# Side-chain changes in a minibinder against a plasmid maintenance system killer protein

An arginine stood out at this site, its long, positively charged side chain projecting from a helix that also presented two aspartates and a pair of small alanines. It belonged to the target, a plasmid maintenance system killer protein from Alphaproteobacteria.

Target sequence: MLRSFKHKGLAELWETGKTGKVDAKLQSRILRRMDALDAAARPEDVNLPGFDFHALKGFDPTRYTMHVNGPWCITFAFEAGDAVAIDLENYH

Starting minibinder, 87 residues: MKLYDFLKKYIRYSRPRNNPEVMTRRIFYRVVRPVKGDPEFAERELERIVKIAEELKKQGKSNIEIYLVIDELADEVKAEIERRRRQ

In silico complex, binder last:
């Protein structure tokens, strides 16, 4: 379940289905990834083809990433079966 | 209920991880919404997929397993609507 967001645009997208804070070209791919993440019981559940899921170095608690498109990734941590501190980051 | 009005109603509700109908309707509308076309066909396929998701939950499938089935079936409906528009 998606419990908390660092990125306001992702929170708006999840709550309303749209936002002005995220490039419109990315919103459909982001929503499908967030649907998968909401269904996950543990981080490894989103280790799916095309997601390039992996743990990020240097975080406590561990943070994970999944690829959206181009340089854009969704990052998150997991607490008690929930995704928390969900963010949208540019990795270039 | 029109295809796109559903998202307003169910996006704002609580996050029902164990409700296969709500999960199916939300995912289906996100996948199929960009495709204009045959709303009667889309609604029939949605009801069929809801029943599949409910049966999978009854069989003890995990939410991620059910998500993967719904997502694939929704993509097939989208593709079929697109094919019909070309005829």
């Amino acid at each position: 379940m998606l419990r908390s967001f660092k990125h306001k645009g992702l929170a708006e997208l999840w709550e309303t289905g749209k936002t002005g804070k995220v490039d419109a070209k990315l919103q459909s791919r982001i929503l499908r990834r967030m649907d998968a993440l909401d269904a996950a019981a543990r981080p490894e559940d989103v280790n799916l083809p095309g997601f390039d899921f992996h743990a990020l170095k240097g975080f406590d608690p561990t943070r994970y990433t999944m690829h959206v498109n181009g340089p854009w990734c969704i990052t998150f941590a997991f607490e008690a079966g929930d995704a928390v501190a969900i963010d949208l980051e540019n990795y270039h | 209920m029109k295809l796109y009005d559903f998202l307003k109603k169910y996006i704002r509700y609580s996050r029902p991880r164990n409700n296969p109908e709500v999960m199916t309707r939300r995912i289906f509308y996100r996948v199929v919404r960009p495709v204009k076309g045959d709303p009667e066909f889309a609604e029939r396929e949605l009801e069929r997929i809801v029943k599949i998701a409910e049966e999978l939950k009854k069989q003890g499938k995990s939410n991620i397993e059910i998500y993967l089935v719904i997502d694939e079936l929704a993509d097939e409906v989208k593709a079929e609507i697109e094919r019909r528009r070309r005829q």

That arginine, target Arg32, began in salt bridges with binder Asp71 and Asp75. The binder's second and fourth helices supplied most of the interface, assisted by a loop carrying Arg15 and Arg17. All structures and effects on binding described here were computed, not measured. Each step was made on the current lead, the best design up to that point.

## Step 1: R30H and D75E

The R30H, D75E variant was predicted to bind far less strongly than the starting design. Binder Arg30 had rested against target Leu31 and paired with Asp35, while binder Asp75 had paired with target Arg32. Histidine is shorter than arginine and mostly neutral, and glutamate reaches farther than aspartate, so either pairing may have been disturbed. The variant could not be placed reliably, and the two effects could not be separated.

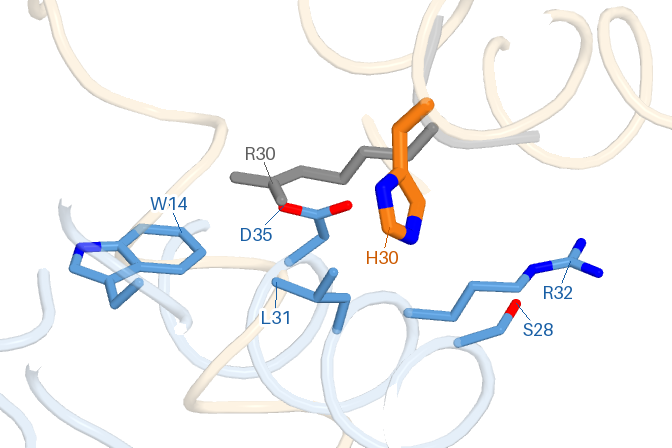
R30H overlaid on the earlier pose near target Leu31 and Asp35, with the old side chain gray, the new one orange and target residues blue. These views use one predicted model apiece and draw its polar contacts as dashes; the text counts only contacts that most of the models share.

## Step 2: R15A, V31M and D71P

Prediction placed this variant far below the current lead. Binder Arg15 had touched target Met1, and binder Val31 and Asp71 had both met target Arg32. No dependable complex emerged. Proline lacks the backbone hydrogen a helix needs and may have distorted the fourth helix, though the other changes could have contributed.

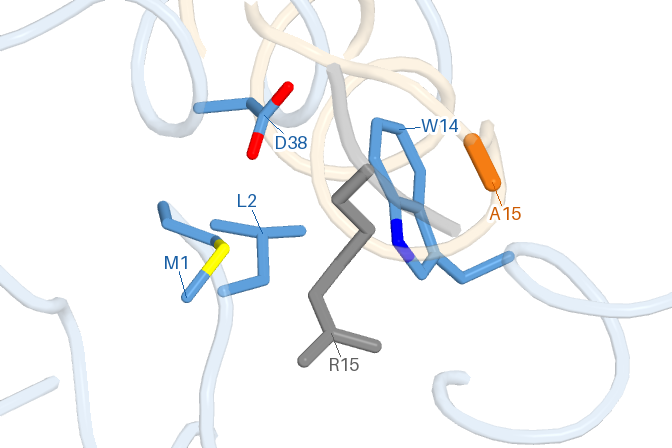
R15A overlaid on the earlier pose, beside target Met1 and Asp38.

## Step 3: R12T and R17V

Modelled binding after R12T and R17V was on par with that of the current lead, and neither change was kept. Binder Thr12 lost a glancing contact with target Glu15. Binder Val17 gave up arginine's salt bridge to target Asp82 and hydrogen bond to the Gly81 backbone, but still touched Met1 and added Asp38. Those polar links therefore seemed replaceable, perhaps because exposed charges are already well satisfied by water.

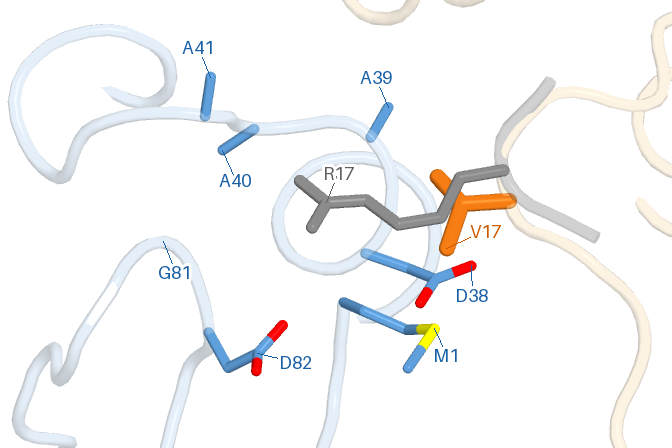
R17V with target Met1, Asp38, Gly81 and Asp82.

## Step 4: R17A, I64M and L68A

This variant was expected to bind far less strongly than the current lead. Its position on the target was uncertain. Besides removing binder Arg17, it altered Ile64, which had lain against target Ala36 and Asp45, and Leu68, which had met target Leu48. Since Arg17 had just been replaced without evident cost, disrupted hydrophobic packing on the fourth helix was the likelier explanation.

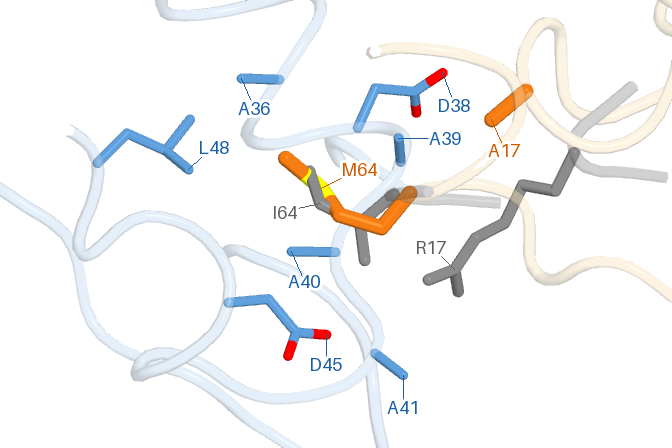
R17A and I64M with target Ala36, Asp38, Asp45 and Leu48.

## Step 5: R17S and D71F

The calculation put R17S with D71F far below the current lead. Serine was probably too short for binder Arg17's links to target Gly81 and Asp82, and phenylalanine put a bulky, nonpolar ring where binder Asp71 had paired with target Arg32. That arginine may have needed a polar partner, but there was no trustworthy pose to check.

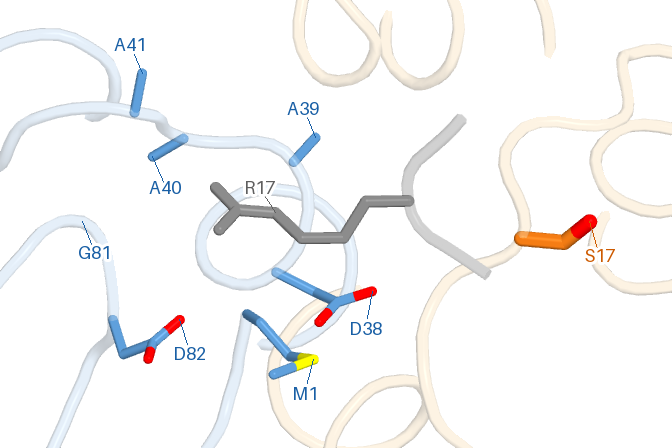
R17S overlaid on the earlier pose, near target Met1, Gly81 and Asp82.

## Step 6: R17K and R30K

Predicted binding after R17K and R30K was far worse than that of the current lead. Both changes preserved the positive charges that had faced target Asp82 and Asp35, yet the binder found no convincing placement. Charge alone was apparently insufficient. Lysine lacks arginine's flat, hydrogen-bonding end, which may have mattered beside target Leu31 and Asp35.

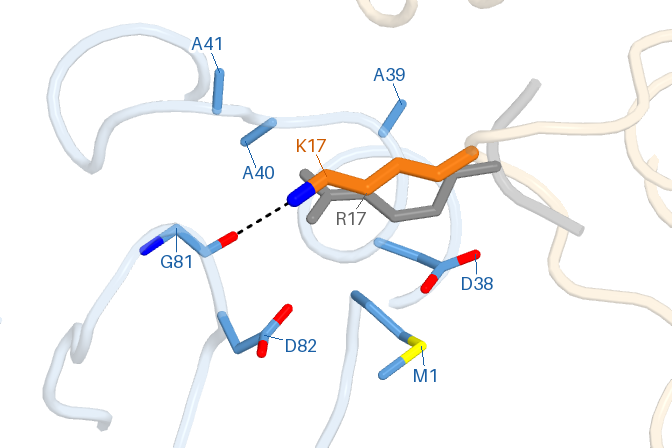
R17K with target Met1, Gly81 and Asp82.

## Step 7: R17M and L68F

The R17M, L68F variant was predicted to bind far more weakly than the current lead. Methionine removed the charge facing target Asp82, and phenylalanine enlarged the side chain facing target Leu48. A rigid ring may have fitted poorly where two leucines had met, although the complex was too uncertain to show this.

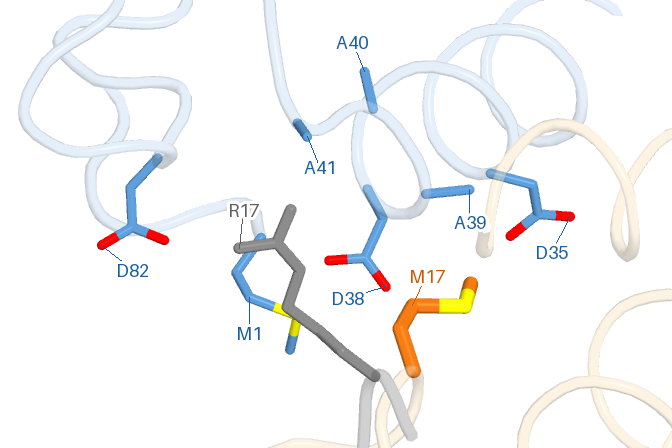
R17M with target Met1, Asp38 and Asp82.

## Step 8: N19F and D71H

Modelling placed N19F with D71H far above the current lead, and both were carried forward. Binder Asn19 had made no lasting contact, whereas Phe19 grazed target Asp38. Binder His71 lay against target Arg32 in place of the salt bridge, and binder Arg17 left target Met1.

Histidine can stack against arginine and also accept a hydrogen bond, which might distinguish it from the phenylalanine tried there. Neither change was tested alone, so the credit belonged to the pair.

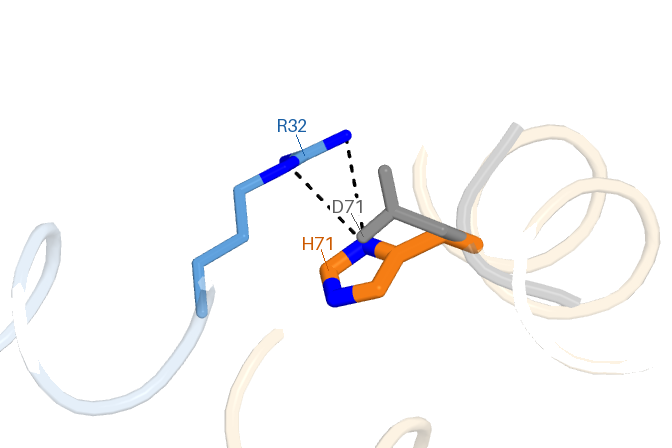
D71H beside target Arg32.

## Step 9: R30H and E43R

Computed binding after R30H and E43R was better than that of the current lead, and this variant took its place. Binder His30 exchanged the salt bridge to target Asp35 for a hydrogen bond and nestled against Trp14, Leu31 and Asp35. Binder Arg43 had no regular target partner. The pose shifted, bringing binder Tyr4 to target Lys18 and the Thr16 backbone, and binder Arg33 to the target's Gly17 backbone.

R30H had also been part of the large loss in step 1, so its effect may have depended on the surrounding sequence, or D75E may have caused that loss.

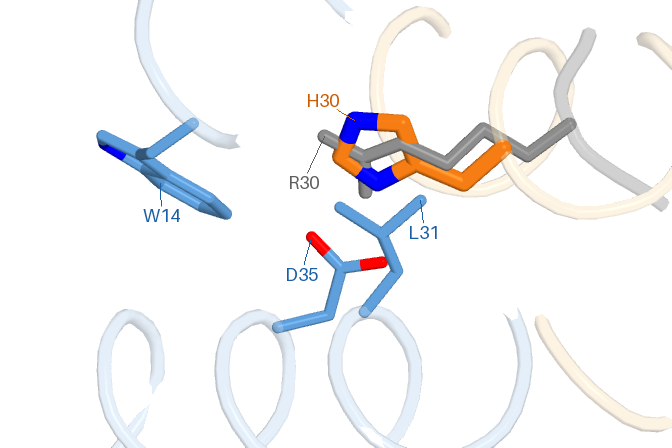
R30H with target Trp14, Leu31 and Asp35.

## Step 10: H30M and I64M

The H30M, I64M variant was expected to bind far less strongly than the current lead. Binder Met30 touched target Gly17 and Leu31 but lost Trp14 and the hydrogen bond to Asp35. Binder Met64 kept isoleucine's partners and added target Ala39 and Ala40, while a shift in pose cost binder Tyr4 and Arg33 contacts. The loss may have reflected the missing histidine, a poorer fit of flexible methionine at position 64, or both.

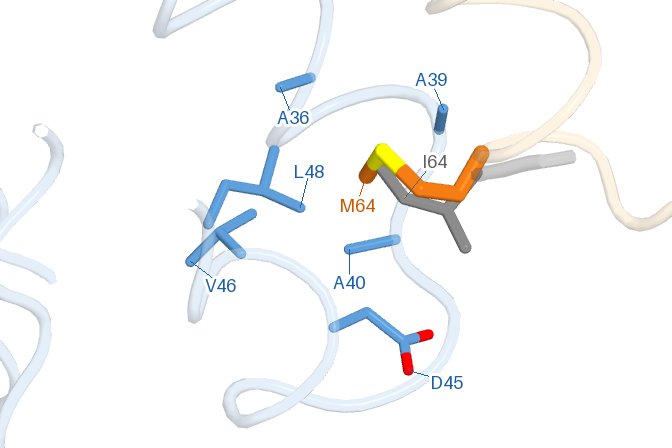
I64M with target Ala36, Ala39, Ala40 and Asp45.

## Step 11: R33K and I64Q

Prediction ranked R33K with I64Q far below the current lead. Binder Lys33 kept the hydrogen bond to target Gly17 but lost Leu31, and binder Tyr4 parted from target Lys18. Binder Gln64 gained a hydrogen bond to the backbone of target Asp45 while losing Ala36. The new polar bond apparently did not repay the lost nonpolar packing.

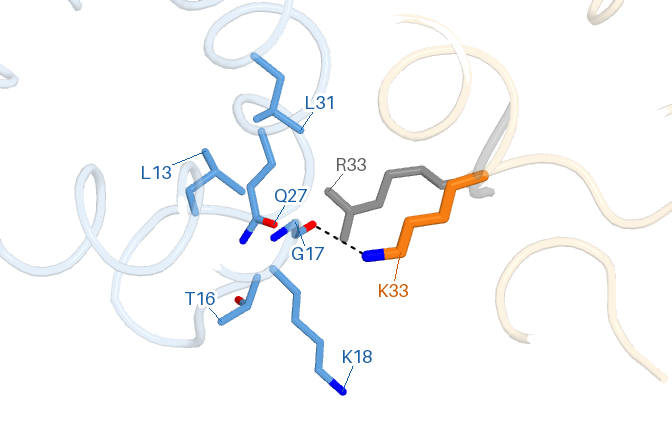
R33K with target Gly17, Lys18 and Leu31.

## Step 12: I64E and L68V

Modelled binding after I64E and L68V was far worse than that of the current lead. No reliable arrangement was found. Judging from the old contacts, binder Glu64 would have brought a negative charge close to target Asp45, and the shorter Val68 may have fallen short of target Leu48.

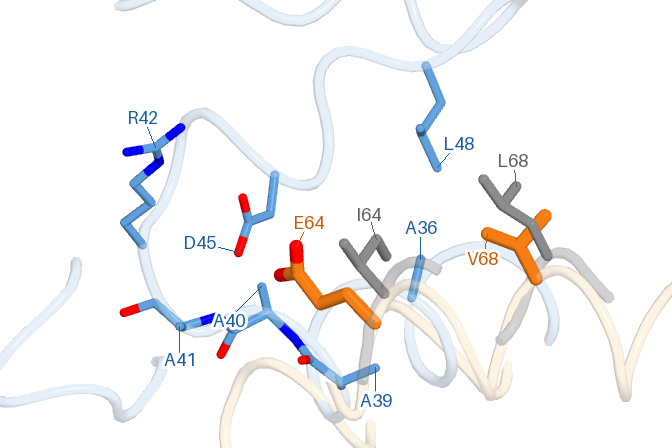
I64E and L68V overlaid on the earlier pose, near target Ala36, Asp45 and Leu48.

## Step 13: V69A and H71S

The V69A, H71S variant was predicted to bind far less strongly than the current lead. Binder His71 had by then been both lying against target Arg32 and hydrogen-bonding to it, a double role that serine was probably too small to fill. Binder Val69 had made no consistent target contact but might have supported the fold. The variant's pose was too doubtful to decide between these explanations.

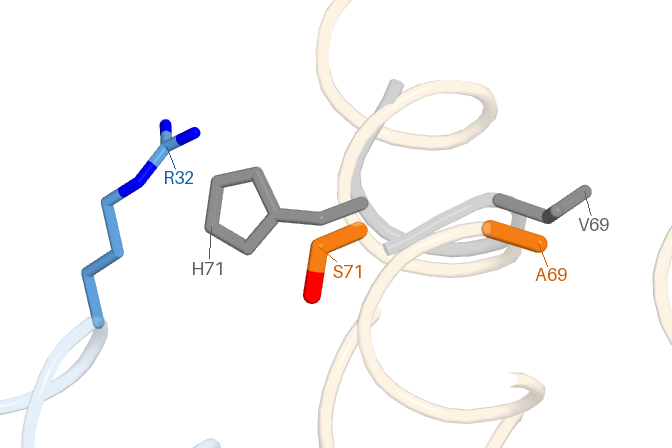
H71S and V69A overlaid on the earlier pose, with target Arg32.

## Step 14: M23F, R26E and I64Q

The calculation placed this combination far below the current lead. Binder Met23 had only brushed target Ala39, but binder Arg26 had covered target Trp14 and bonded to its backbone, a bond that glutamate's charged side chain cannot donate. I64Q again made a hydrophobic contact residue polar. With no credible complex, the loss could not be assigned to one change.

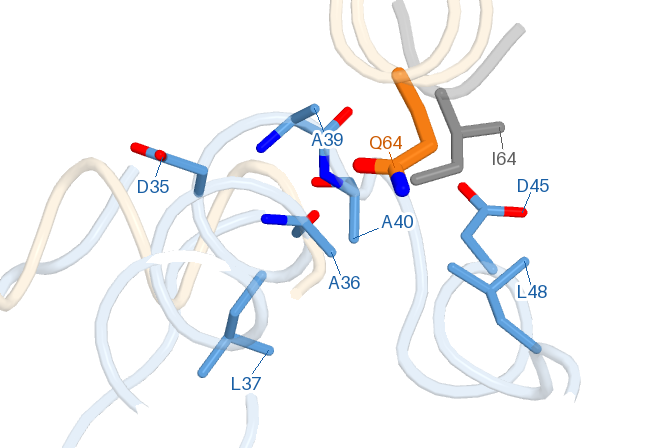
I64Q overlaid on the earlier pose, near target Ala36 and Asp45.

## Step 15: R26E, R33M and L68N

Predicted binding after these changes was far worse than that of the current lead. The binder sat differently: its position 26 left target Trp14, with the glutamate pairing with Arg32 and touching Leu48 and Phe51. Binder Met33 and Asn68 no longer held the target, where their predecessors had reached Gly17, Leu31 and Leu48. The new salt bridge seemed a poor exchange for the original interface.

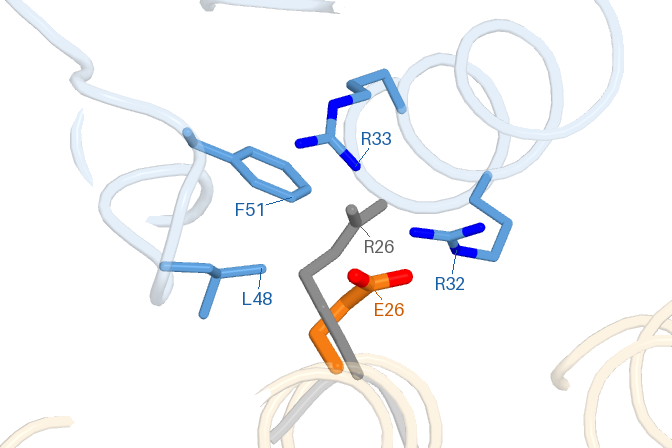
R26E near target Arg32, Leu48 and Phe51, with the old binder overlaid on the new pose.

## Step 16: D38F, I49A and K57A

This variant was expected to bind more strongly than the current lead, and all three changes were kept. None of these binder positions held a steady target contact before or after. The pose shifted so that binder Arg15 hydrogen-bonded to the backbones of target Asp38 and Ala40, and binder Phe19 settled against target Asp38. Binder Tyr4 lost target Thr16 and Lys18, and binder Arg33 lost its bond to target Gly17. Direct contacts at the changed positions did not explain the gain, which may have come through the binder's fold.

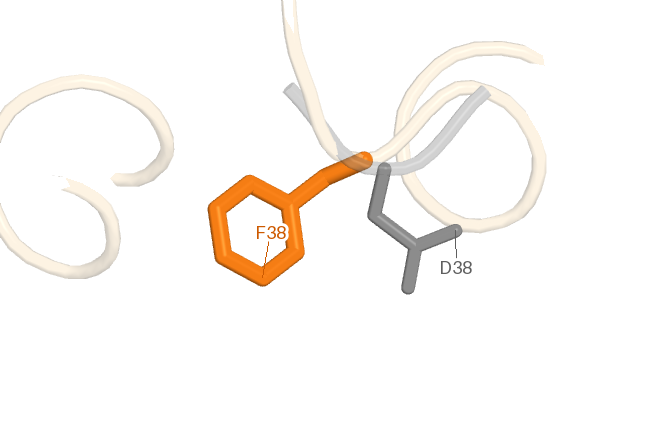
D38F on the binder, with no target residue near enough to be drawn.

## Step 17: K8R and K78R

Modelling put K8R with K78R level with the current lead, which stayed unchanged. Neither binder position engaged the target consistently as lysine or arginine, so preserving the charge probably left the interface much as it was.

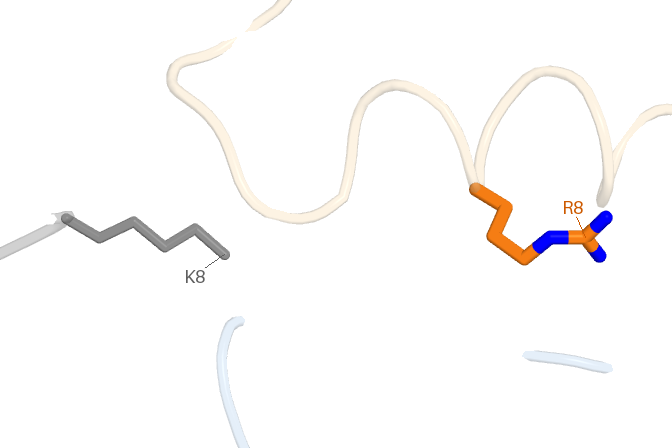
K8R with the old binder overlaid on the new pose and no target residue within drawing range.

## Step 18: Y67S and H71S

Computed binding after Y67S and H71S was far worse than that of the current lead. Binder Tyr67 had spanned target Asp35 and Ala36 and hydrogen-bonded to the Arg32 backbone, while binder His71 had engaged the same arginine. Replacing both rings with serine probably removed much of that fitted surface, though no dependable pose was available to confirm it.

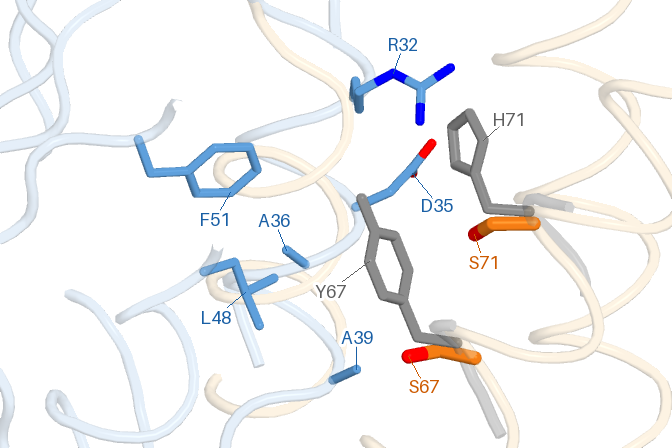
Y67S and H71S overlaid on the earlier pose, near target Arg32, Asp35 and Ala36.

## The final design: N19F, R30H, D38F, E43R, I49A, K57A and D71H

The best design came from step 16 and included the changes from steps 8 and 9. It was predicted to bind far better than the start, with a confidently modelled interface.

Final sequence: MKLYDFLKKYIRYSRPRNFPEVMTRRIFYHVVRPVKGFPEFARRELERAVKIAEELAKQGKSNIEIYLVIHELADEVKAEIERRRRQ

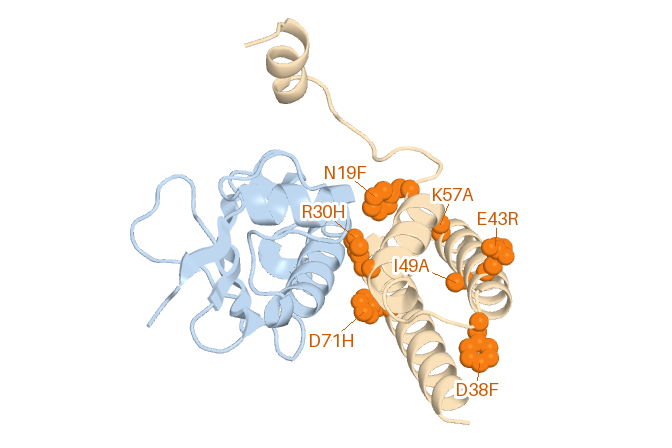
The whole final complex, with the target pale blue, the binder pale orange and side chains that differ from the start as orange spheres.

## What the predictions favored

The predictions favored a binder whose fourth helix surrounded target Arg32 with Tyr67, His71 and Asp75: two rings able to hydrogen-bond, and an acid. Beside them, branched hydrophobic Ile64 and Leu68 covered target Ala36, Asp45 and Leu48. On the second helix, His30 combined packing at target Trp14 and Leu31 with a hydrogen bond to Asp35. It was supported by binder Arg26 at target Trp14, Ile27 at target Asp35 and Phe19 at target Asp38 and Ala39. In the binder's loop, Arg15 bonded to the target backbone, while Arg17 had appeared replaceable by valine.

The predictions disfavored every variant that altered binder Ile64 or Leu68, along with those carrying proline, phenylalanine or serine at 71, serine at 67, glutamate at 26 or 75, or lysine or methionine at 30. These changes always came with others, so each remained a caution rather than an isolated effect. Overall, the modelled target preferred close nonpolar packing and well-placed polar rings, and preserving a charge or adding a hydrogen bond did not make up for losing that fit.